The target was bacterial limonene-1,2-epoxide hydrolase.

Target sequence: MKIAGALLALALLAGSAQAQDTDASRLATAREMIHAWKVADWRKVADLFAEDGSLKSMMLPPVNGREAIYARIAALGKGAPDGVTLDVAHIGVIDGLVFMERTDRFTYNGHPGAVPVVGVLDIRGGKVKEWREYYDRASLEKALKGEP

Starting binder sequence: SKPWSFHTVVQLAYIAESADELEELKKELEEALKASLDEDIKKEAIELMDQIIETYKKWAEGDEGAFEKPKKLMVGLMKTENAFDEEQKALNQ

Predicted starting complex, target first:
């Protein structure tokens, strides 16, 4: 009885260590996400979100849930079949959150687009739990409209 | 001014911040829908846009829970756009 209890406690400690998020593991997931956008793998983009994950654009309420996020991303992807390059200038982890300053570069319906963005990602267990995006909306609108 | 495709209207609706912006986008949606011969596509697209506009008005009035419906309705609008795109492909053949 007492010996069995000690062995269980040891196994639980090992399991807890395997579940720990690190700055390196958060950055690795962010790199997977950047690559998925670049190769237009919209299913992978969505699958890197937690099932109950959220994508929040500017001050709008978030898009909640992996499948709603997929619907949003796939709809955007119809206009950008060559993918989106998340051209990262600076990336780092602050208080367990991944911050990236980047320019998103793409061709949208035949027109080149470039949008300055700051993203904040809460990554847990290799999945994005929340992604907040702060960007130049006027630049995005011009790109979607095909305006120079 | 350039005419907006149904696709462009859907994408601009996703980033719209007010019912007023969506009302302007609805005018462009009506113009884009003139290319459709499918009255069910036209009806569904306009009904979805009207419902989206209504939830933005409720959100602006302080009903924070109302905004979950517009995201689901926007998915419906995207699916209606997919049906429109398939119709346009068939008409061009």
């Amino acid at each position: 009885m007492k010996i069995a209890g000690a062995l269980l406690a040891l196994a639980l400690l090992a399991g807890s260590a395997q579940a720990q998020d690190t700055d390196a593991s958060r950055l690795a997931t962010a790199r997977e996400m950047i690559h998925a956008w670049k190769v237009a793998d919209w299913r992978k983009v969505a699958d890197l979100f937690a099932e109950d994950g959220s994508l929040k654009s500017m001050m709008l309420p978030p898009v909640n849930g992996r499948e709603a996020i997929y619907a949003r991303i796939a709809a955007l992807g119809k206009g950008a079949p060559d993918g989106v390059t998340l051209d990262v200038a600076h990336i780092g982890v602050i208080d367990g959150l991944v911050f990236m300053e980047r320019t998103d570069r793409f061709t949208y319906n035949g027109h080149p687009g470039a949008v300055p963005v700051v993203g904040v990602l809460d990554i847990r267990g290799g999945k994005v739990k929340e992604w907040r995006e702060y960007y130049d909306r006027a630049s995005l609108e011009k790109a979607l409209k095909g305006e120079p | 001014s350039k005419p907006w495709s149904f696709h462009t209207v859907v994408q601009l609706a996703y980033i719209a911040e007010s019912a007023d912006e969506l009302e302007e986008l609805k005018k462009e949606l009506e113009e884009a829908l003139k290319a459709s011969l499918d009255e069910d596509i036209k009806k569904e697209a306009i009904e979805l846009m009207d419902q989206i506009i209504e939830t933005y008005k409720k959100w602006a009035e302080g009903d924070e829970g109302a905004f979950e419906k517009p995201k689901k309705l926007m998915v419906g609008l995207m699916k209606t756009e997919n049906a429109f795109d398939e119709e346009q492909k068939a008409l061009n053949q």

Nothing was measured in the laboratory: all structures and effects on binding are model predictions.

## Candidate 1

The swap p.Pro70Leu, in binder helix 4, was disfavored by the calculation relative to the starting design. Neither version could be placed reliably on the target, so contacts offered no explanation. The starting design remained the current lead.

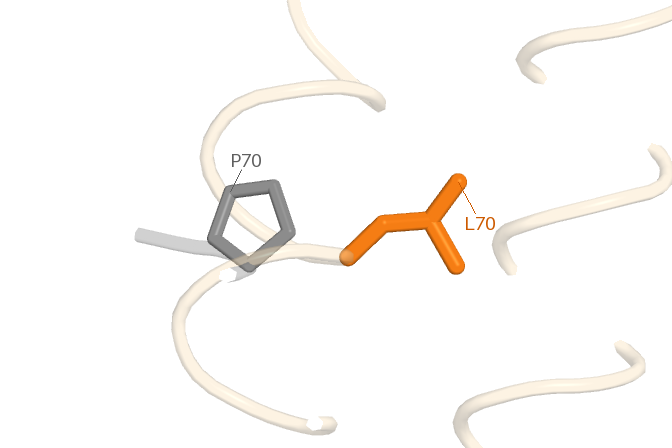
The p.Pro70Leu swap, with the old side chain in gray and the new in orange; target residues, blue in close-ups, are too distant to appear here. Each close-up shows one of several predicted models, with close polar atoms joined by dashes; only those that persist from model to model count as bonds in the text.

## Candidate 2

The predicted effect of p.Lys71Asn was positive, and the swap was kept. The previously unplaced binder now had a defined pose, in which Asn71 of helix 4 lay against target Val63 and hydrogen-bonded to the backbone of target Asn64. A short, neutral amide probably suited this loop better than a long, charged lysine.

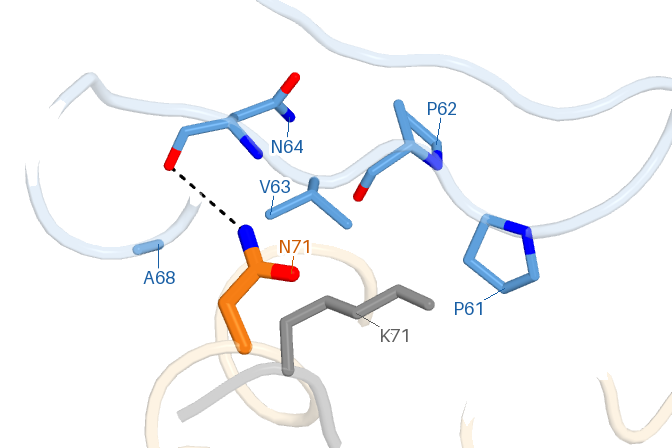
The p.Lys71Asn swap beside target Pro62, Val63 and Asn64.

## Candidate 3

The calculation strongly disfavored p.Leu12Tyr. In the current lead, Leu12 of helix 1 nestled against Glu141, Leu144 and Lys145 on a target helix. With tyrosine, the binder's placement became uncertain, suggesting that this surface could not accommodate a larger, polar-tipped ring. Leucine was retained.

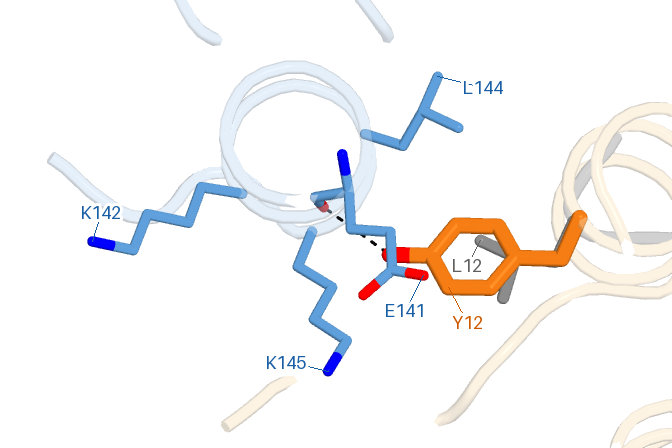
The p.Leu12Tyr swap with target Glu141, Leu144 and Lys145.

## Candidate 4

For p.Ile15His, the predicted effect was strongly negative, and the swap was dropped. Ile15, in binder helix 1, had contacted target Leu60, Leu140 and Glu141, while its backbone hydrogen-bonded to target Arg137. Histidine left no reliable pose, plausibly because its polar ring was a poor partner for the target leucines.

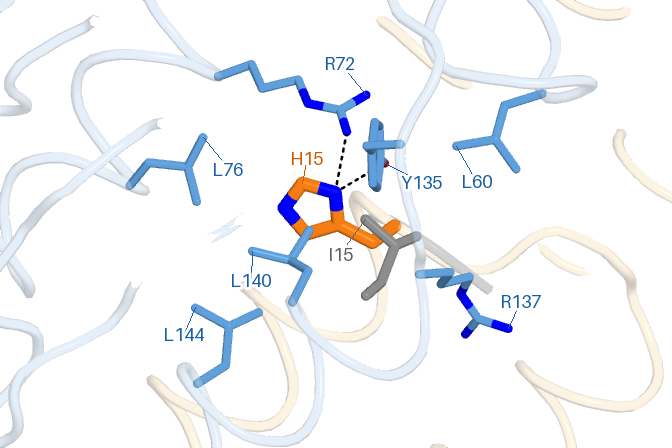
The p.Ile15His swap among target Leu60, Arg137 and Leu140.

## Candidate 5

The swap p.Thr8Ile was essentially neutral in the calculation and was not adopted. Thr8 of helix 1 only grazed target Asn109 and Leu144, and isoleucine extended this marginal contact to target Tyr108 and Lys145. Binder Gln11 and Leu12 meanwhile lost their packing against target Leu144, perhaps offsetting the added nonpolar surface.

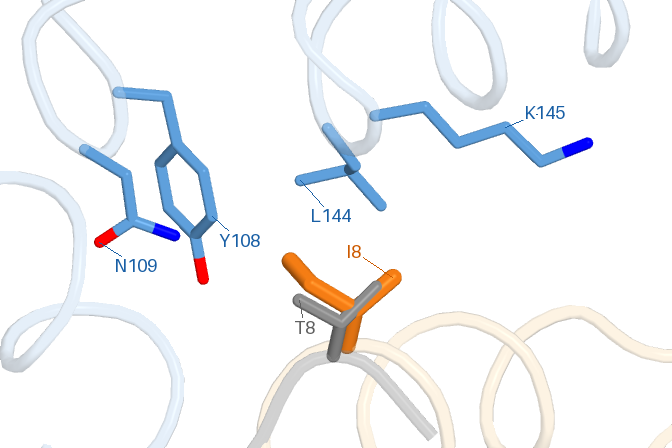
The p.Thr8Ile swap near target Tyr108, Asn109, Leu144 and Lys145.

## Candidate 6

With p.Tyr56Arg, the prediction hardly moved, and the current lead stood. Both side chains reached from binder helix 3 to rest on target Pro61. The aliphatic part of arginine may have supplied much the same surface as the aromatic ring.

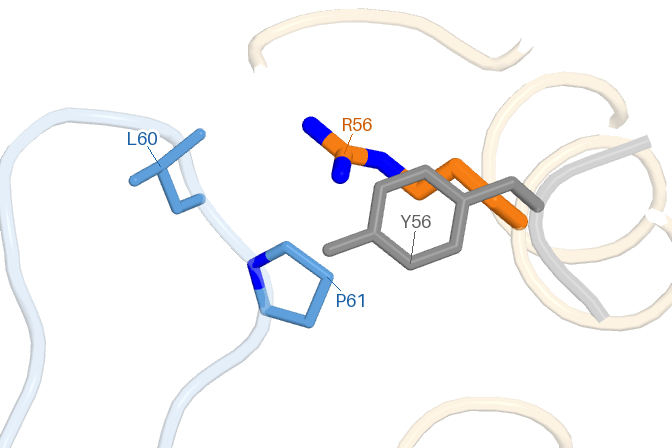
The p.Tyr56Arg swap beside target Leu60 and Pro61.

## Candidate 7

The swap p.His7Leu was strongly favored by the calculation and entered the current lead. His7 of helix 1 had leaned on target Tyr108 and hydrogen-bonded to it, whereas leucine lay against target Lys78, whose long side chain offers nonpolar surface.

Binder Thr8 now hydrogen-bonded to Tyr108, and binder Gln11 gained both packing against that tyrosine and a hydrogen bond to the backbone of target Ala75. The benefit may therefore have come partly from letting neighboring residues engage.

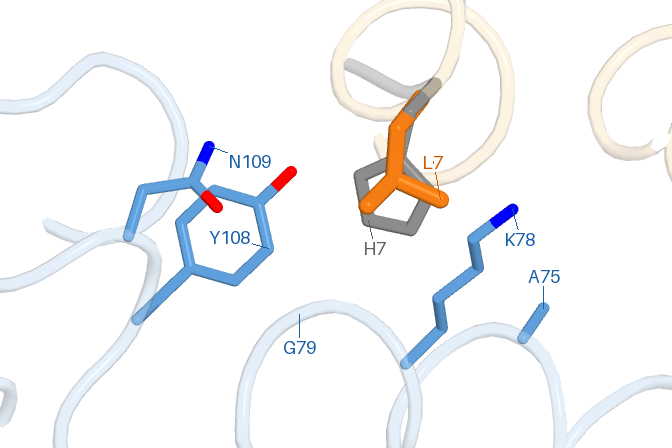
The p.His7Leu swap with target Ala75, Lys78 and Tyr108.

## Candidate 8

A positive predicted effect followed p.Met78Val, which was carried forward. Met78 of binder helix 4 had contacted target Ala75, and valine reached target Ala71 as well. The hydrogen bond from binder Asn71 to the target Asn64 backbone, missing from the preceding model, also returned. A compact side chain possibly let the helix settle better against these small alanines.

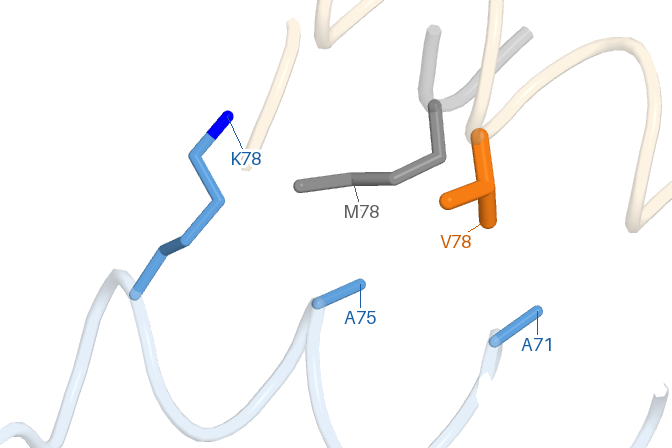
The p.Met78Val swap facing target Ala71, Ala75 and Lys78.

## Candidate 9

The calculation was largely indifferent to p.Trp59Tyr, so tryptophan stayed. Trp59 of helix 3 had rested on target Pro61, while tyrosine made no consistent contact with the target. This particular contact apparently contributed little.

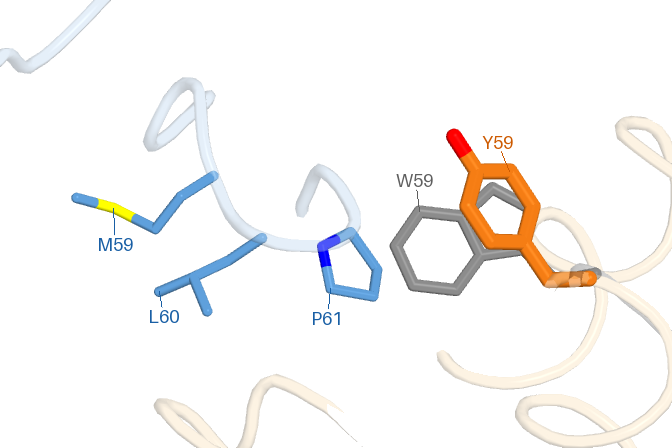
The p.Trp59Tyr swap near target Met59, Leu60 and Pro61.

## Candidate 10

The paired swaps p.Gln11Met/p.Tyr14Met, both in helix 1, had a strongly negative predicted effect and were discarded. Met11 preserved the packing against target Leu76, Tyr108 and Leu144 and touched Ala75, but lacked glutamine's hydrogen bonds to target Arg72 and the Ala75 backbone. Met14 kept tyrosine's contact with target Arg72 but not with Val63, and binder Asn71 lost its bond to target Asn64. Both the missing amide and the missing ring were plausible causes, and this candidate could not separate them.

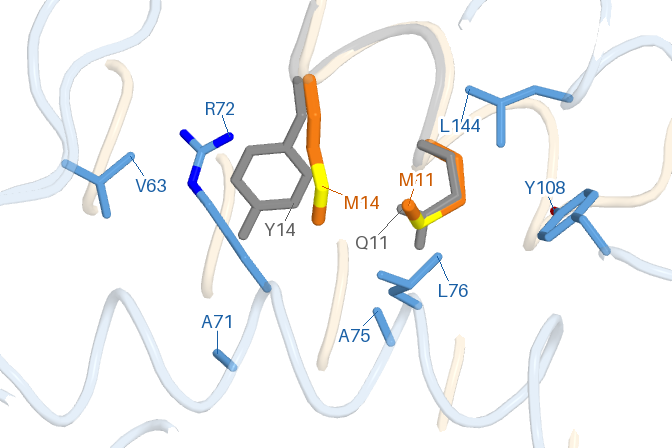
The p.Gln11Met/p.Tyr14Met swaps with target Val63, Arg72, Ala75, Leu76 and Tyr108.

## Candidate 11

For p.Asn71Ile, the predicted effect was negative, and asparagine was retained. The swap traded the hydrogen bond from helix 4 to the target Asn64 backbone for nonpolar contact with target Val63. Binder Tyr14 also lost contact with Val63, as did binder Glu17 with target Leu60. Since asparagine had outranked both lysine and isoleucine, a short hydrogen-bonding group seemed the better match for this loop.

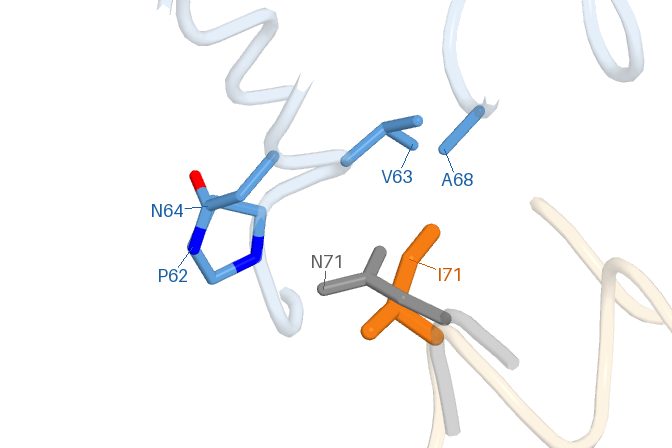
The p.Asn71Ile swap beside target Pro62, Val63 and Asn64.

## Candidate 12

The calculation disfavored p.Leu7Glu, leaving the current lead unchanged. Leucine on helix 1 had by now contacted target Ala75 and Lys78. Glutamate kept the lysine contact and hydrogen-bonded to the target Gly79 backbone, but binder Thr8 lost its bond to target Tyr108, and binder Val78 its contact with target Ala71. As with histidine, a polar residue here appeared to form its own hydrogen bond at its neighbors' expense.

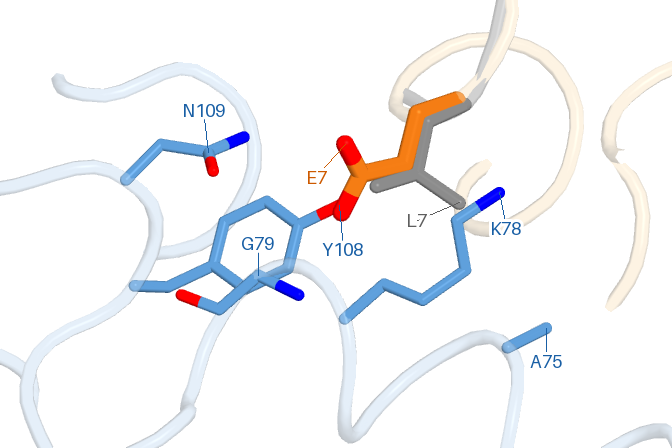
The p.Leu7Glu swap with target Ala75, Lys78, Gly79 and Tyr108.

## Candidate 13

No appreciable change was predicted for p.Trp4Lys, and it was not kept. In the binder's N-terminal loop, both residues lay against target Lys145. Lysine brought like charges close together, while binder Phe67 gained contact with target Pro62. These effects may have been small or may have canceled out.

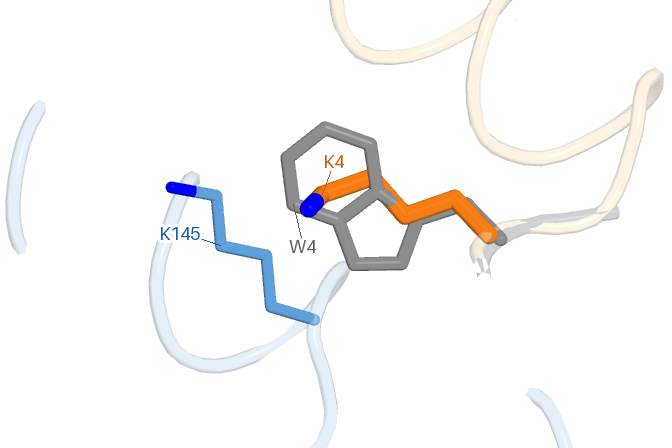
The p.Trp4Lys swap next to target Lys145.

## Candidate 14

Applied to the current lead, p.Pro70Leu was favored by the calculation and adopted. Pro70 had made no lasting target contact, whereas leucine reached target Pro61. Binder Phe67 gained contacts with target Pro62 and Asn64, although binder Tyr14 and Glu17 lost theirs with target Val63 and Leu60, respectively.

Leucine added nonpolar surface and may have regularized helix 4. The same swap had been disfavored in candidate 1, so its value presumably depended on the binder already being positioned beside this loop.

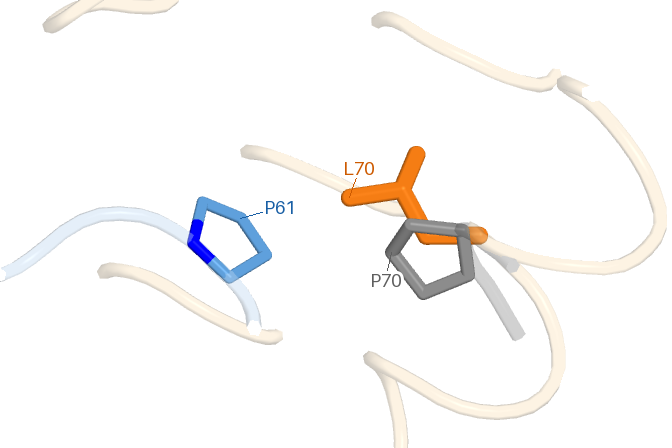
The p.Pro70Leu swap beside target Pro61.

## Candidate 15

The predicted effect of p.Tyr14Ile was strongly negative, and tyrosine stayed in helix 1. Isoleucine still touched target Arg72, but binder Gln11 lost its hydrogen bonds to Arg72 and the target Ala75 backbone, along with its packing against target Tyr108. New contacts from binder Phe67 to target Pro61 and from binder Glu68 to target Asn64 did not compensate. The ring may have supported the arrangement around Gln11, a reading compatible with candidate 10.

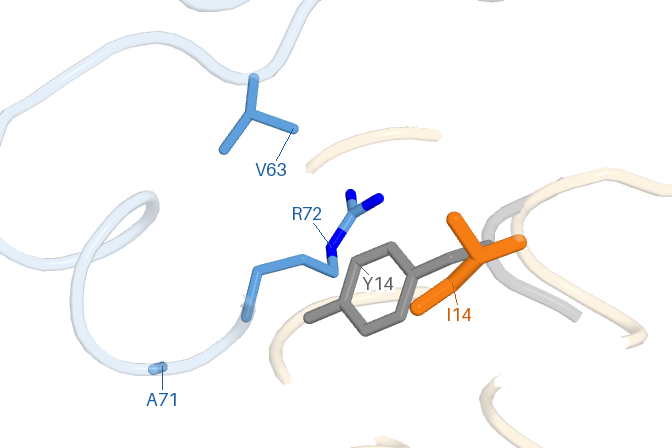
The p.Tyr14Ile swap with target Val63, Ala71 and Arg72.

## Candidate 16

The calculation favored p.Trp4Leu/p.Phe67Thr, and both swaps were carried forward. In the binder's N-terminal loop, Leu4 only brushed target Lys145, on which tryptophan had rested. In helix 4, Thr67 kept phenylalanine's contact with target Pro62 but not with Asn64. Binder Tyr14 regained target Val63. Smaller side chains may have eased the overall fit, but neither swap could be credited alone.

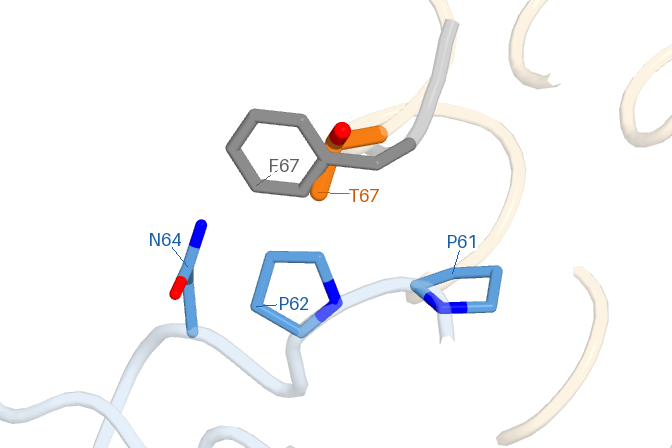
The p.Phe67Thr swap beside target Pro61, Pro62 and Asn64.

## Candidate 17

The swap p.Glu87Asp left the prediction about level and was not adopted. Neither acidic residue engaged the target consistently from this part of helix 4, which probably explained why shortening the side chain mattered so little.

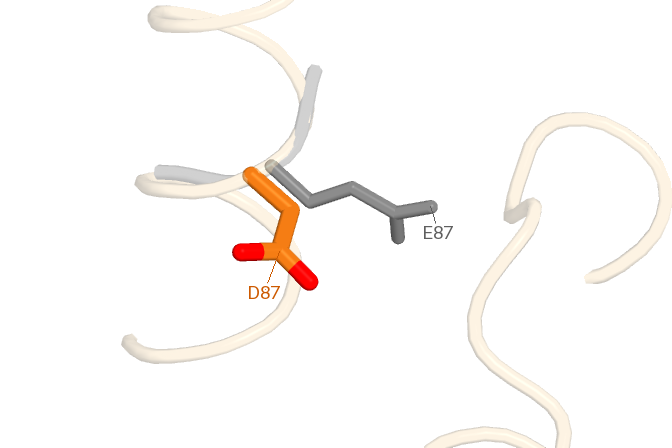
The p.Glu87Asp swap, with no target residue near enough to be shown.

## Final design and target preferences

Candidate 16 ranked best overall and was strongly favored by the calculation over the starting design. It carried p.Trp4Leu/p.His7Leu/p.Phe67Thr/p.Pro70Leu/p.Lys71Asn/p.Met78Val, and its interface was predicted with confidence.

Final binder sequence: SKPLSFLTVVQLAYIAESADELEELKKELEEALKASLDEDIKKEAIELMDQIIETYKKWAEGDEGATEKLNKLMVGLVKTENAFDEEQKALNQ

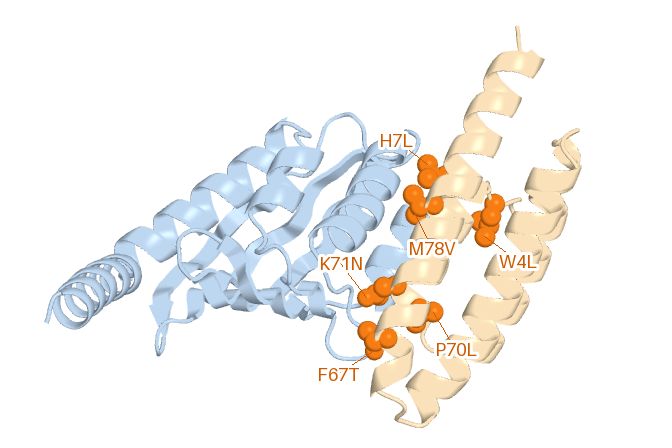
The final complex, with the target in pale blue, the binder in pale orange and side chains differing from the start as orange spheres.

On binder helix 1, the predictions favored aliphatic side chains around a hydrogen-bonding center. Leu7 met target Ala75 and Lys78, Leu12 met target Glu141, Leu144 and Lys145, and Ile15 met target Leu60 and Leu140. Between them, binder Thr8 bonded to target Tyr108 and binder Gln11 to target Arg72 and the Ala75 backbone, with the aromatic Tyr14 alongside.

On helix 4, they favored a short amide at position 71 for the backbone of target Pro62 and Asn64, a compact nonpolar residue at 78 for target Ala71 and Ala75, and, once the pose was established, leucine at 70 for target Pro61. Salt bridges joined binder Glu17 and Glu21 to target Arg137, and binder Glu81 and Asp85 to target Lys78, although no swap tested them. Binder positions 4, 8, 56, 59 and 87 tolerated the single swaps tried.

The predictions argued against a bulky ring at binder position 12, a polar ring at 15, histidine or glutamate at 7, lysine or isoleucine at 71, and loss of the tyrosine at 14, whether alone or together with the glutamine at 11.